Engineer: How does a nanobody grip a site where greasy helical side chains sit among charged groups and polar loops? The target is a KTSC domain-containing protein from Rhodanobacteraceae.

Target sequence: MKPYRNRSGKSGVASYEAGKGYIRVRFVNDGLYEYTDATPGRLHVKNMQALAEAGIGLSTYISRFVRDRYARKLD

Starting nanobody: QVQLVESGGGVVQPGRSLRLSCAASGFTYSYALMGWYRQAPGKQRELVASIFVSSGLTNYADSVKGRFTISRDNSKNTMYLQMNSLKPEDTAVYYCARFDWGPGGDSDSKLYWGQGTQVTVSS

The predicted pose of the binder on its target:
Amino acid sequence: MKPYRNRSGKSGVASYEAGKGYIRVRFVNDGLYEYTDATPGRLHVKNMQALAEAGIGLSTYISRFVRDRYARKLD
Amino acid sequence: QVQLVESGGGVVQPGRSLRLSCAASGFTYSYALMGWYRQAPGKQRELVASIFVSSGLTNYADSVKGRFTISRDNSKNTMYLQMNSLKPEDTAVYYCARFDWGPGGDSDSKLYWGQGTQVTVSS
């Protein structure tokens, strides 16, 4: 898991792990969630990976576009 | 005051092409994701293609990859969707969207929609 840079200082995302066809996101006051090319889909996974690497916008992207469409909760 | 205006929709036969345009005005932020969404009657709105304003990184839904191309002309403040090899299942209202996130992220983020343009693919 890589620390999310949190360039805004206000993100609810603590860390992430990006790999081929998936991203795992750990939220500050919640658990670890996995998003995949199957759910919510490749387009969203690629956008989330780009935002995670940039360190800004990931939490808001999830709340606005992905919502609860994760593949699985890992904890 | 911010505004997104779509154009280029219409009725075409299968296999033909259309080019949608989205003219943007009033935006000052470079931290943005722009995209095209579509909504067929009775279905949920789906993201079709997206482009990050600063990096130019594009992503596509699997259903349109290889047929649709999103692009941007910064000099005209306009985003395009080139739609080739159109199929009846591409029939939908197409919406231009811009997702801005400011330095504050969550509370400063804003999602803007155009009014939509109808695309009908029918023989």

Analyst: It has to cover nonpolar surface while giving any buried polar group a partner. Every structure and outcome here is computed, with no experimental check. Numbering is sequential along each chain and follows no antibody scheme.

Engineer: What do Tyr31Phe in the binder's CDR1 and Trp101Phe in its CDR3 do?

Analyst: The starting design has no reliable placement, so the old contacts are unknown. Predicted binding is improved, and both changes are kept. Phe31 rests on target Leu51 and Ile56, and Phe101 on target Leu51 and Gly57. Purely nonpolar rings may suit this patch, though neither change can be credited alone.

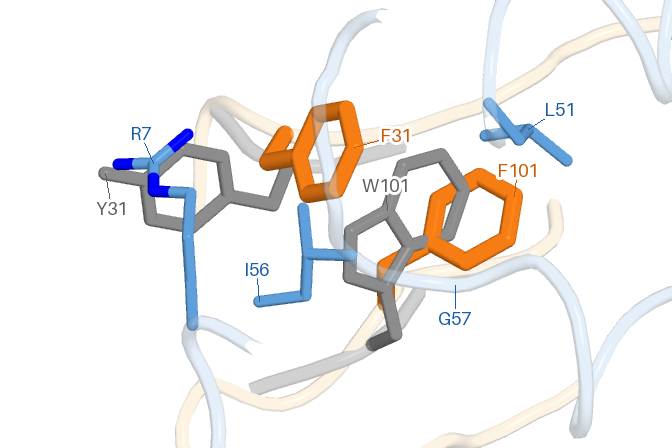
Tyr31Phe and Trp101Phe, old side chains gray and new ones orange, with target Arg7, Leu51, Ile56 and Gly57 in blue. Here and below, any dashes link polar atoms that lie close in one sampled model; the text counts only contacts that most of the models share.

Engineer: What about Gly104Gln with Ser109Tyr, both in CDR3?

Analyst: Gly104 grazes target Lys10, and Ser109 hydrogen-bonds to target Arg64. The predicted effect is negative. Gln104 only brushes target Ser8, Tyr109 lies against target Thr60 and Arg64, and binder Asp106 loses its hold on that threonine. The added bulk may displace the loop.

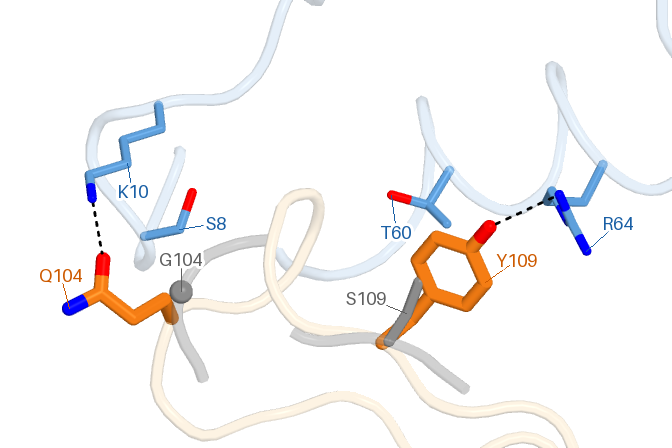
Gly104Gln and Ser109Tyr with target Ser8, Lys10, Thr60 and Arg64.

Engineer: And Ser109Gly alone?

Analyst: This replaces the serine bonded to target Arg64. The modelled interface improves, making this the best design so far. Gly109 only skims target Thr60, but binder Gly105 gains a backbone-to-backbone hydrogen bond with target Gly57, and binder Asp106 trades target Thr60 for Ser8. Glycine's flexibility probably lets the loop settle differently.

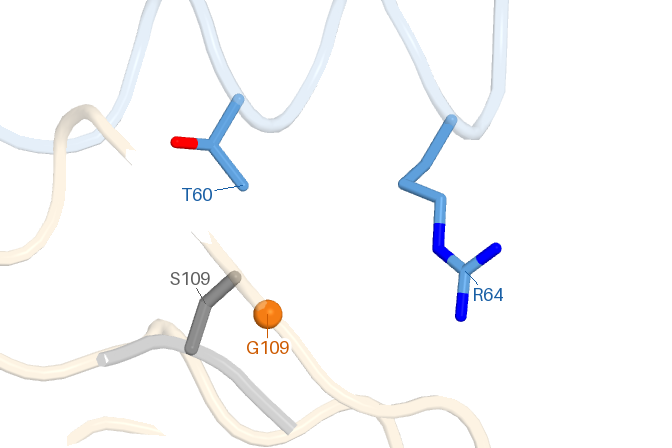
Ser109Gly with target Thr60 and Arg64.

Engineer: How does Phe52Leu in CDR2 fare with Phe99Gln in CDR3?

Analyst: Phe52 covers target Asn47 and Leu51, while Phe99 covers target Thr60, Arg64 and Phe65. The predicted loss is large, and the binder no longer docks convincingly. Either ring, or both, may supply essential packing.

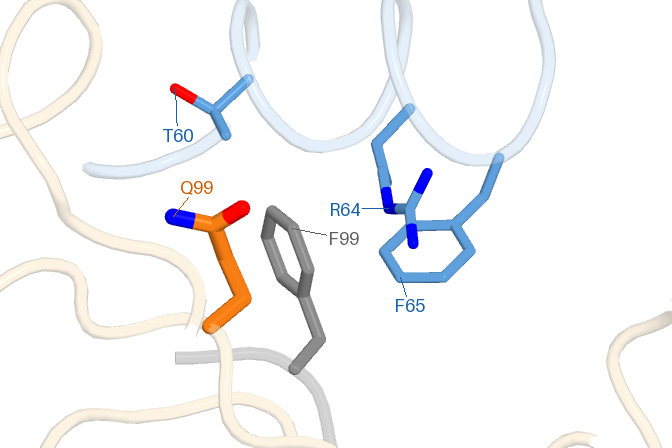
Phe99Gln with target Thr60, Arg64 and Phe65.

Engineer: Take Asn59Ile in CDR2 and Gly105His in CDR3.

Analyst: Asn59 touches target Leu43 and Lys46 and hydrogen-bonds to target Asn47. Gly105's backbone bonds to target Gly57 and Thr60. Predicted binding is sharply reduced, with no dependable placement. Isoleucine cannot replace the amide's hydrogen bond, and histidine may crowd the loop.

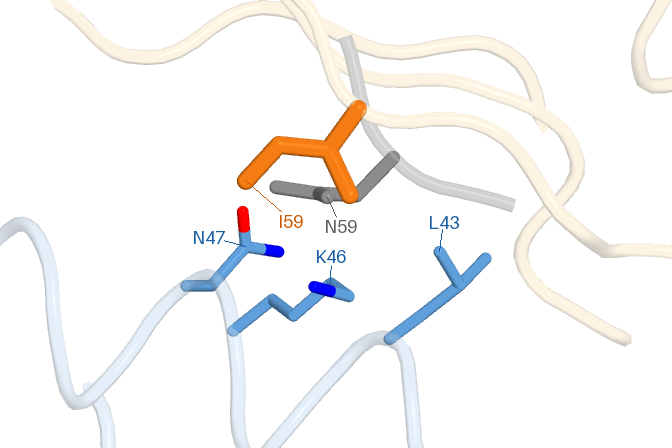
Asn59Ile with target Leu43, Lys46 and Asn47.

Engineer: What happens with Gly104Ser and Asp106Thr?

Analyst: Gly104 brushes target Ser8 and Ile56. Asp106 sits against target Ser8 and Ser11, bonding to the former and to the backbone of target Gly57. The modelled interface deteriorates. The binder shifts, leaving Ser104 just reaching target Arg7 and Thr106 just reaching target Ser8. Losing the carboxylate's hydrogen bonds is a plausible cause.

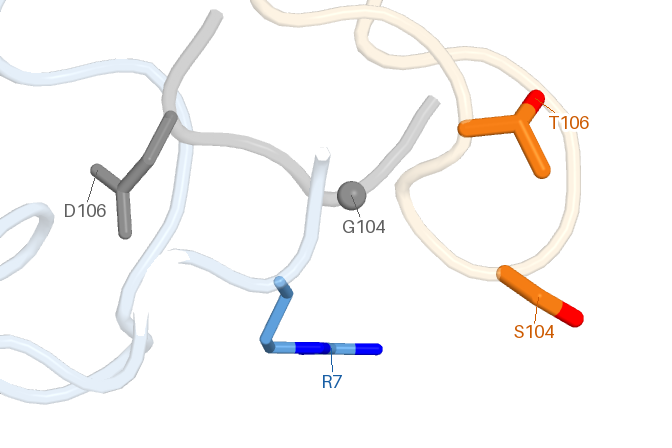
Gly104Ser and Asp106Thr near target Arg7, with the old binder laid onto the new pose.

Engineer: And Phe31Val with Gly105Leu?

Analyst: Phe31 lies over target Leu51, Ile56 and Gly57, and Gly105 bonds to target Gly57 and Thr60. This variant is predicted to weaken binding greatly. The binder moves, and neither new residue keeps a lasting contact. Valine may be too short, and leucine too bulky for the backbone's close approach.

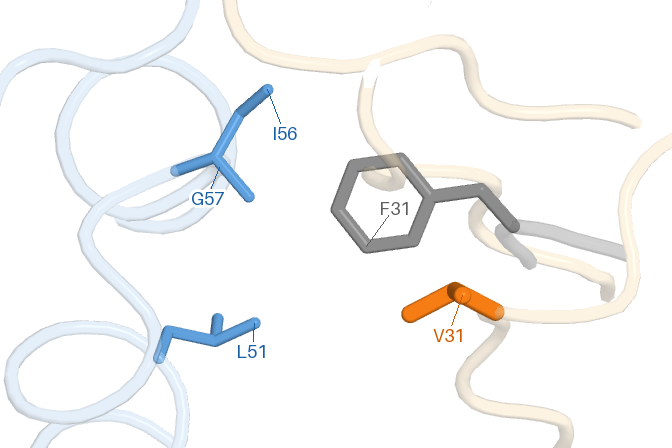
Phe31Val with target Leu51, Ile56 and Gly57.

Engineer: What of Phe31Pro and Gly105Trp?

Analyst: The same ring packing and backbone bonds are involved. The predicted effect is strongly negative. Neither replacement engages the target consistently, and binder Asp106 loses its bond to target Gly57. Tryptophan may disturb the loop, while proline lacks phenylalanine's reach.

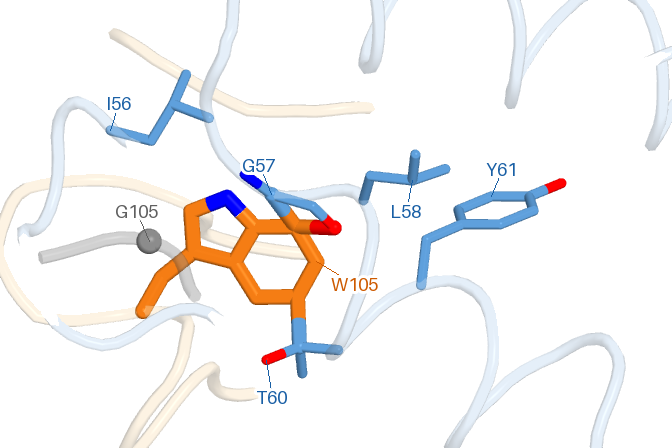
Gly105Trp with target Ile56, Gly57, Leu58, Thr60 and Tyr61.

Engineer: How about Gly104Leu by itself?

Analyst: Gly104 lightly touches target Ser8 and Ile56. Predicted binding is essentially unchanged, so glycine stays. Leu104 skims those residues and target Lys10, suggesting a peripheral position with room to spare.

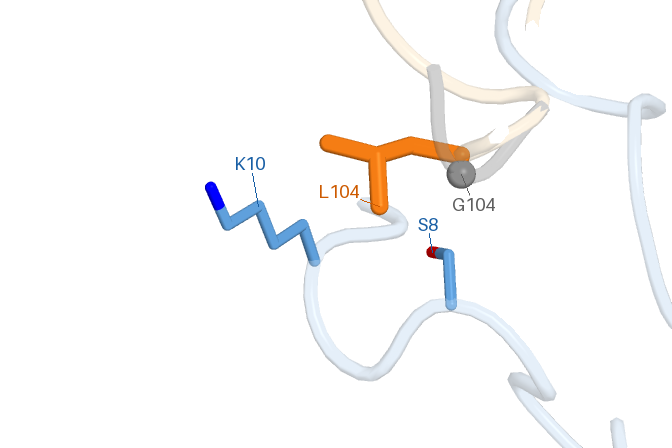
Gly104Leu with target Ser8 and Lys10.

Engineer: And Phe31Met by itself?

Analyst: The ring covers target Leu51, Ile56 and Gly57. There is a large predicted loss. Met31 merely grazes target Arg7 and Ile56, and binder Gly105 loses its bond to target Gly57. Hydrophobicity alone seems insufficient here, and the flat, rigid shape probably matters.

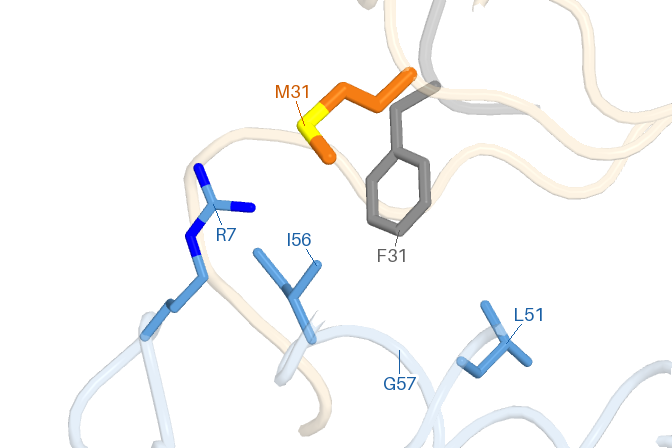
Phe31Met with target Arg7, Leu51, Ile56 and Gly57.

Engineer: What do Ser54Asn in CDR2 and Leu111Trp in CDR3 do?

Analyst: Ser54 has no persistent contact, and Leu111 leans on target Arg64. The predicted gain is large, and both changes join the best design so far. Asn54 also has no lasting partner, Trp111 lies against target Phe65, and binder Gly109's backbone now bonds to target Arg64. Aromatic packing is the likelier explanation, although no variant isolates it.

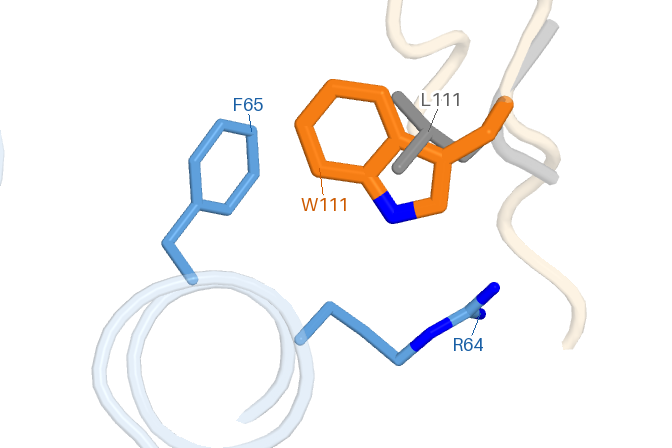
Leu111Trp with target Arg64 and Phe65.

Engineer: Consider Gly109Leu with Trp111Leu.

Analyst: Gly109 bonds to target Arg64, and Trp111 meets target Phe65. The modelled interface deteriorates markedly. Leu109 rests on target Thr60 instead, and Leu111 still reaches target Phe65, but binder Leu33 no longer does. A stiffer loop and the missing indole could both contribute.

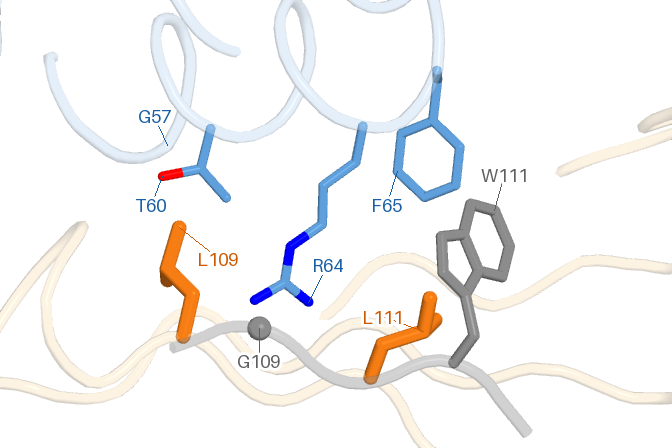
Gly109Leu and Trp111Leu with target Gly57, Thr60, Arg64 and Phe65.

Engineer: What about Gly105Leu with Ser107Arg, also in CDR3?

Analyst: Both old residues bond through their backbones to target Thr60, and Gly105 also to target Gly57. Predicted binding is greatly reduced. Leu105 only brushes target Ser8, Arg107 grazes target Lys10, and binder Asp106 lets go of target Ser8. Crowding may lift the loop away, perhaps aided by repulsion between arginine and lysine.

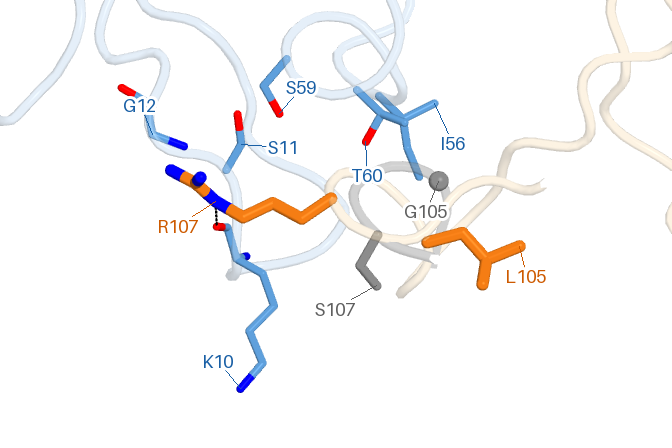
Gly105Leu and Ser107Arg with target Lys10, Ser11, Gly12, Ile56, Ser59 and Thr60.

Engineer: And Gly109Ser with Trp111Leu?

Analyst: The old partners are again target Arg64 and Phe65, respectively. This variant is predicted to weaken binding substantially. Ser109 hardly reaches target Thr60. Leu111 keeps contact with target Phe65, but binder Leu33 and Leu47 lose it. Both changes restore starting residues, which probably loosens packing around that ring.

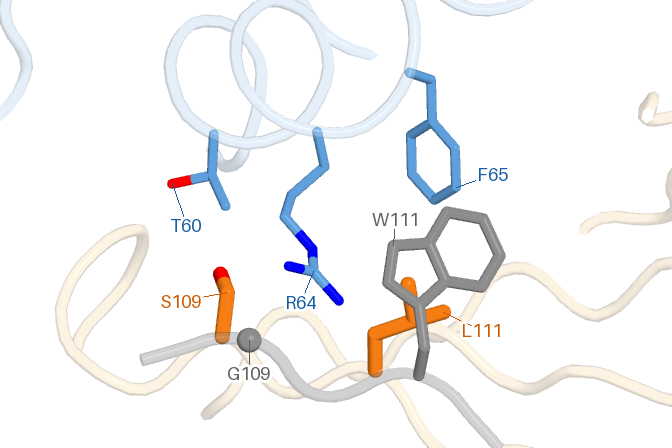
Gly109Ser and Trp111Leu with target Thr60, Arg64 and Phe65.

Engineer: How do Ser50Tyr and Asn59Val fare in CDR2?

Analyst: Both old residues touch target Leu43 and hydrogen-bond to target Asn47, and Asn59 also meets target Lys46. A large predicted loss follows, with no trustworthy binding arrangement. Valine has no polar side chain to offer, and tyrosine may not fit serine's space.

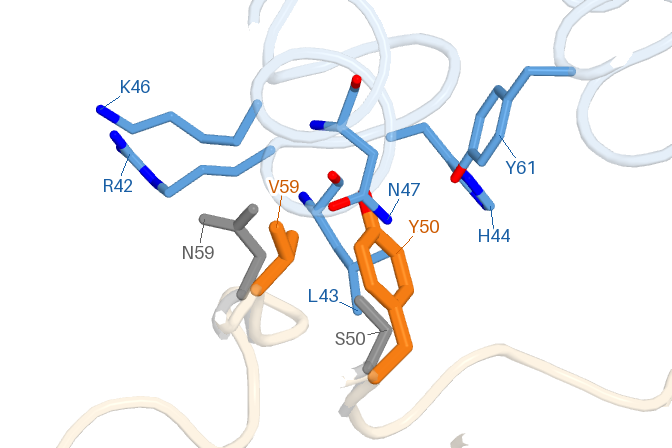
Ser50Tyr and Asn59Val laid onto the earlier design's pose, with target Arg42, Leu43, His44, Lys46, Asn47 and Tyr61.

Engineer: What about Phe52Thr with Asn59Tyr?

Analyst: Phe52 rests on target Asn47 and Leu51, while Asn59 bonds to that asparagine and touches target Leu43 and Lys46. The predicted effect is strongly negative. The placement is too uncertain for new contacts to explain it, but lost packing or an oversized tyrosine could be responsible.

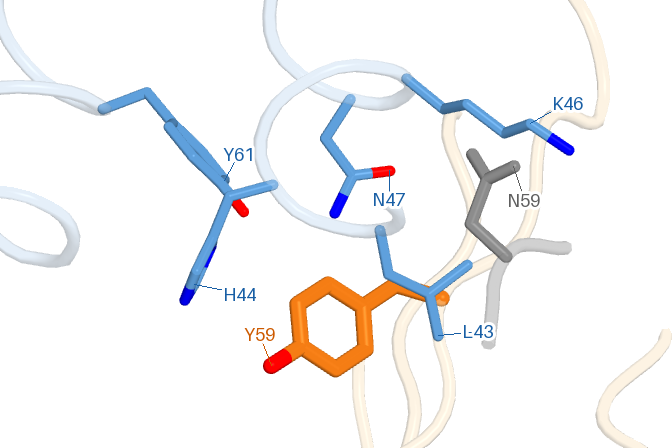
Asn59Tyr with target Leu43, His44, Lys46, Asn47 and Tyr61.

Engineer: Which design is best overall?

Analyst: The one carrying Tyr31Phe, Ser54Asn, Trp101Phe, Ser109Gly and Leu111Trp. Its predicted binding is greatly improved over the start, and its interface is modelled with confidence.

Final sequence: QVQLVESGGGVVQPGRSLRLSCAASGFTYSFALMGWYRQAPGKQRELVASIFVNSGLTNYADSVKGRFTISRDNSKNTMYLQMNSLKPEDTAVYYCARFDFGPGGDSDGKWYWGQGTQVTVSS

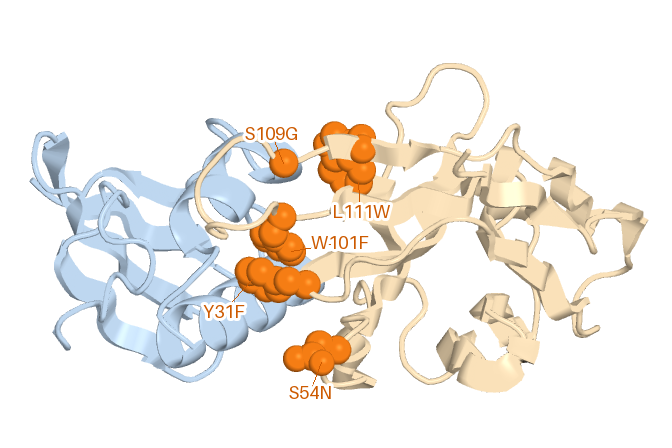
The whole final complex, with the target pale blue, the binder pale orange and side chains that differ from the start as orange spheres.

Engineer: So what does this target want from a binder?

Analyst: The predictions favor aromatic rings on its nonpolar patches: binder Phe31, Phe52 and Phe101 around target Leu51, and binder Phe99 and Trp111 against target Phe65, supported by binder Leu33 and Leu47. They favor compact polar side chains nearby, with binder Ser50 and Asn59 bonding to target Asn47, and binder Asp106 to target Ser8, Ser59 and Gly57. Binder Asp62 forms a salt bridge with target Arg42, though no variant tests it.

They also favor glycine at binder positions 105 and 109, where the backbone itself bonds to the target, while position 104 tolerates leucine. The evidence is clearest for Phe31 and Gly109, since the other preferences rest on paired changes or contacts alone. The predictions argue against swapping the rings for nonaromatic side chains, removing the partners of target Asn47, or adding bulk where the CDR3 backbone lies close to the target.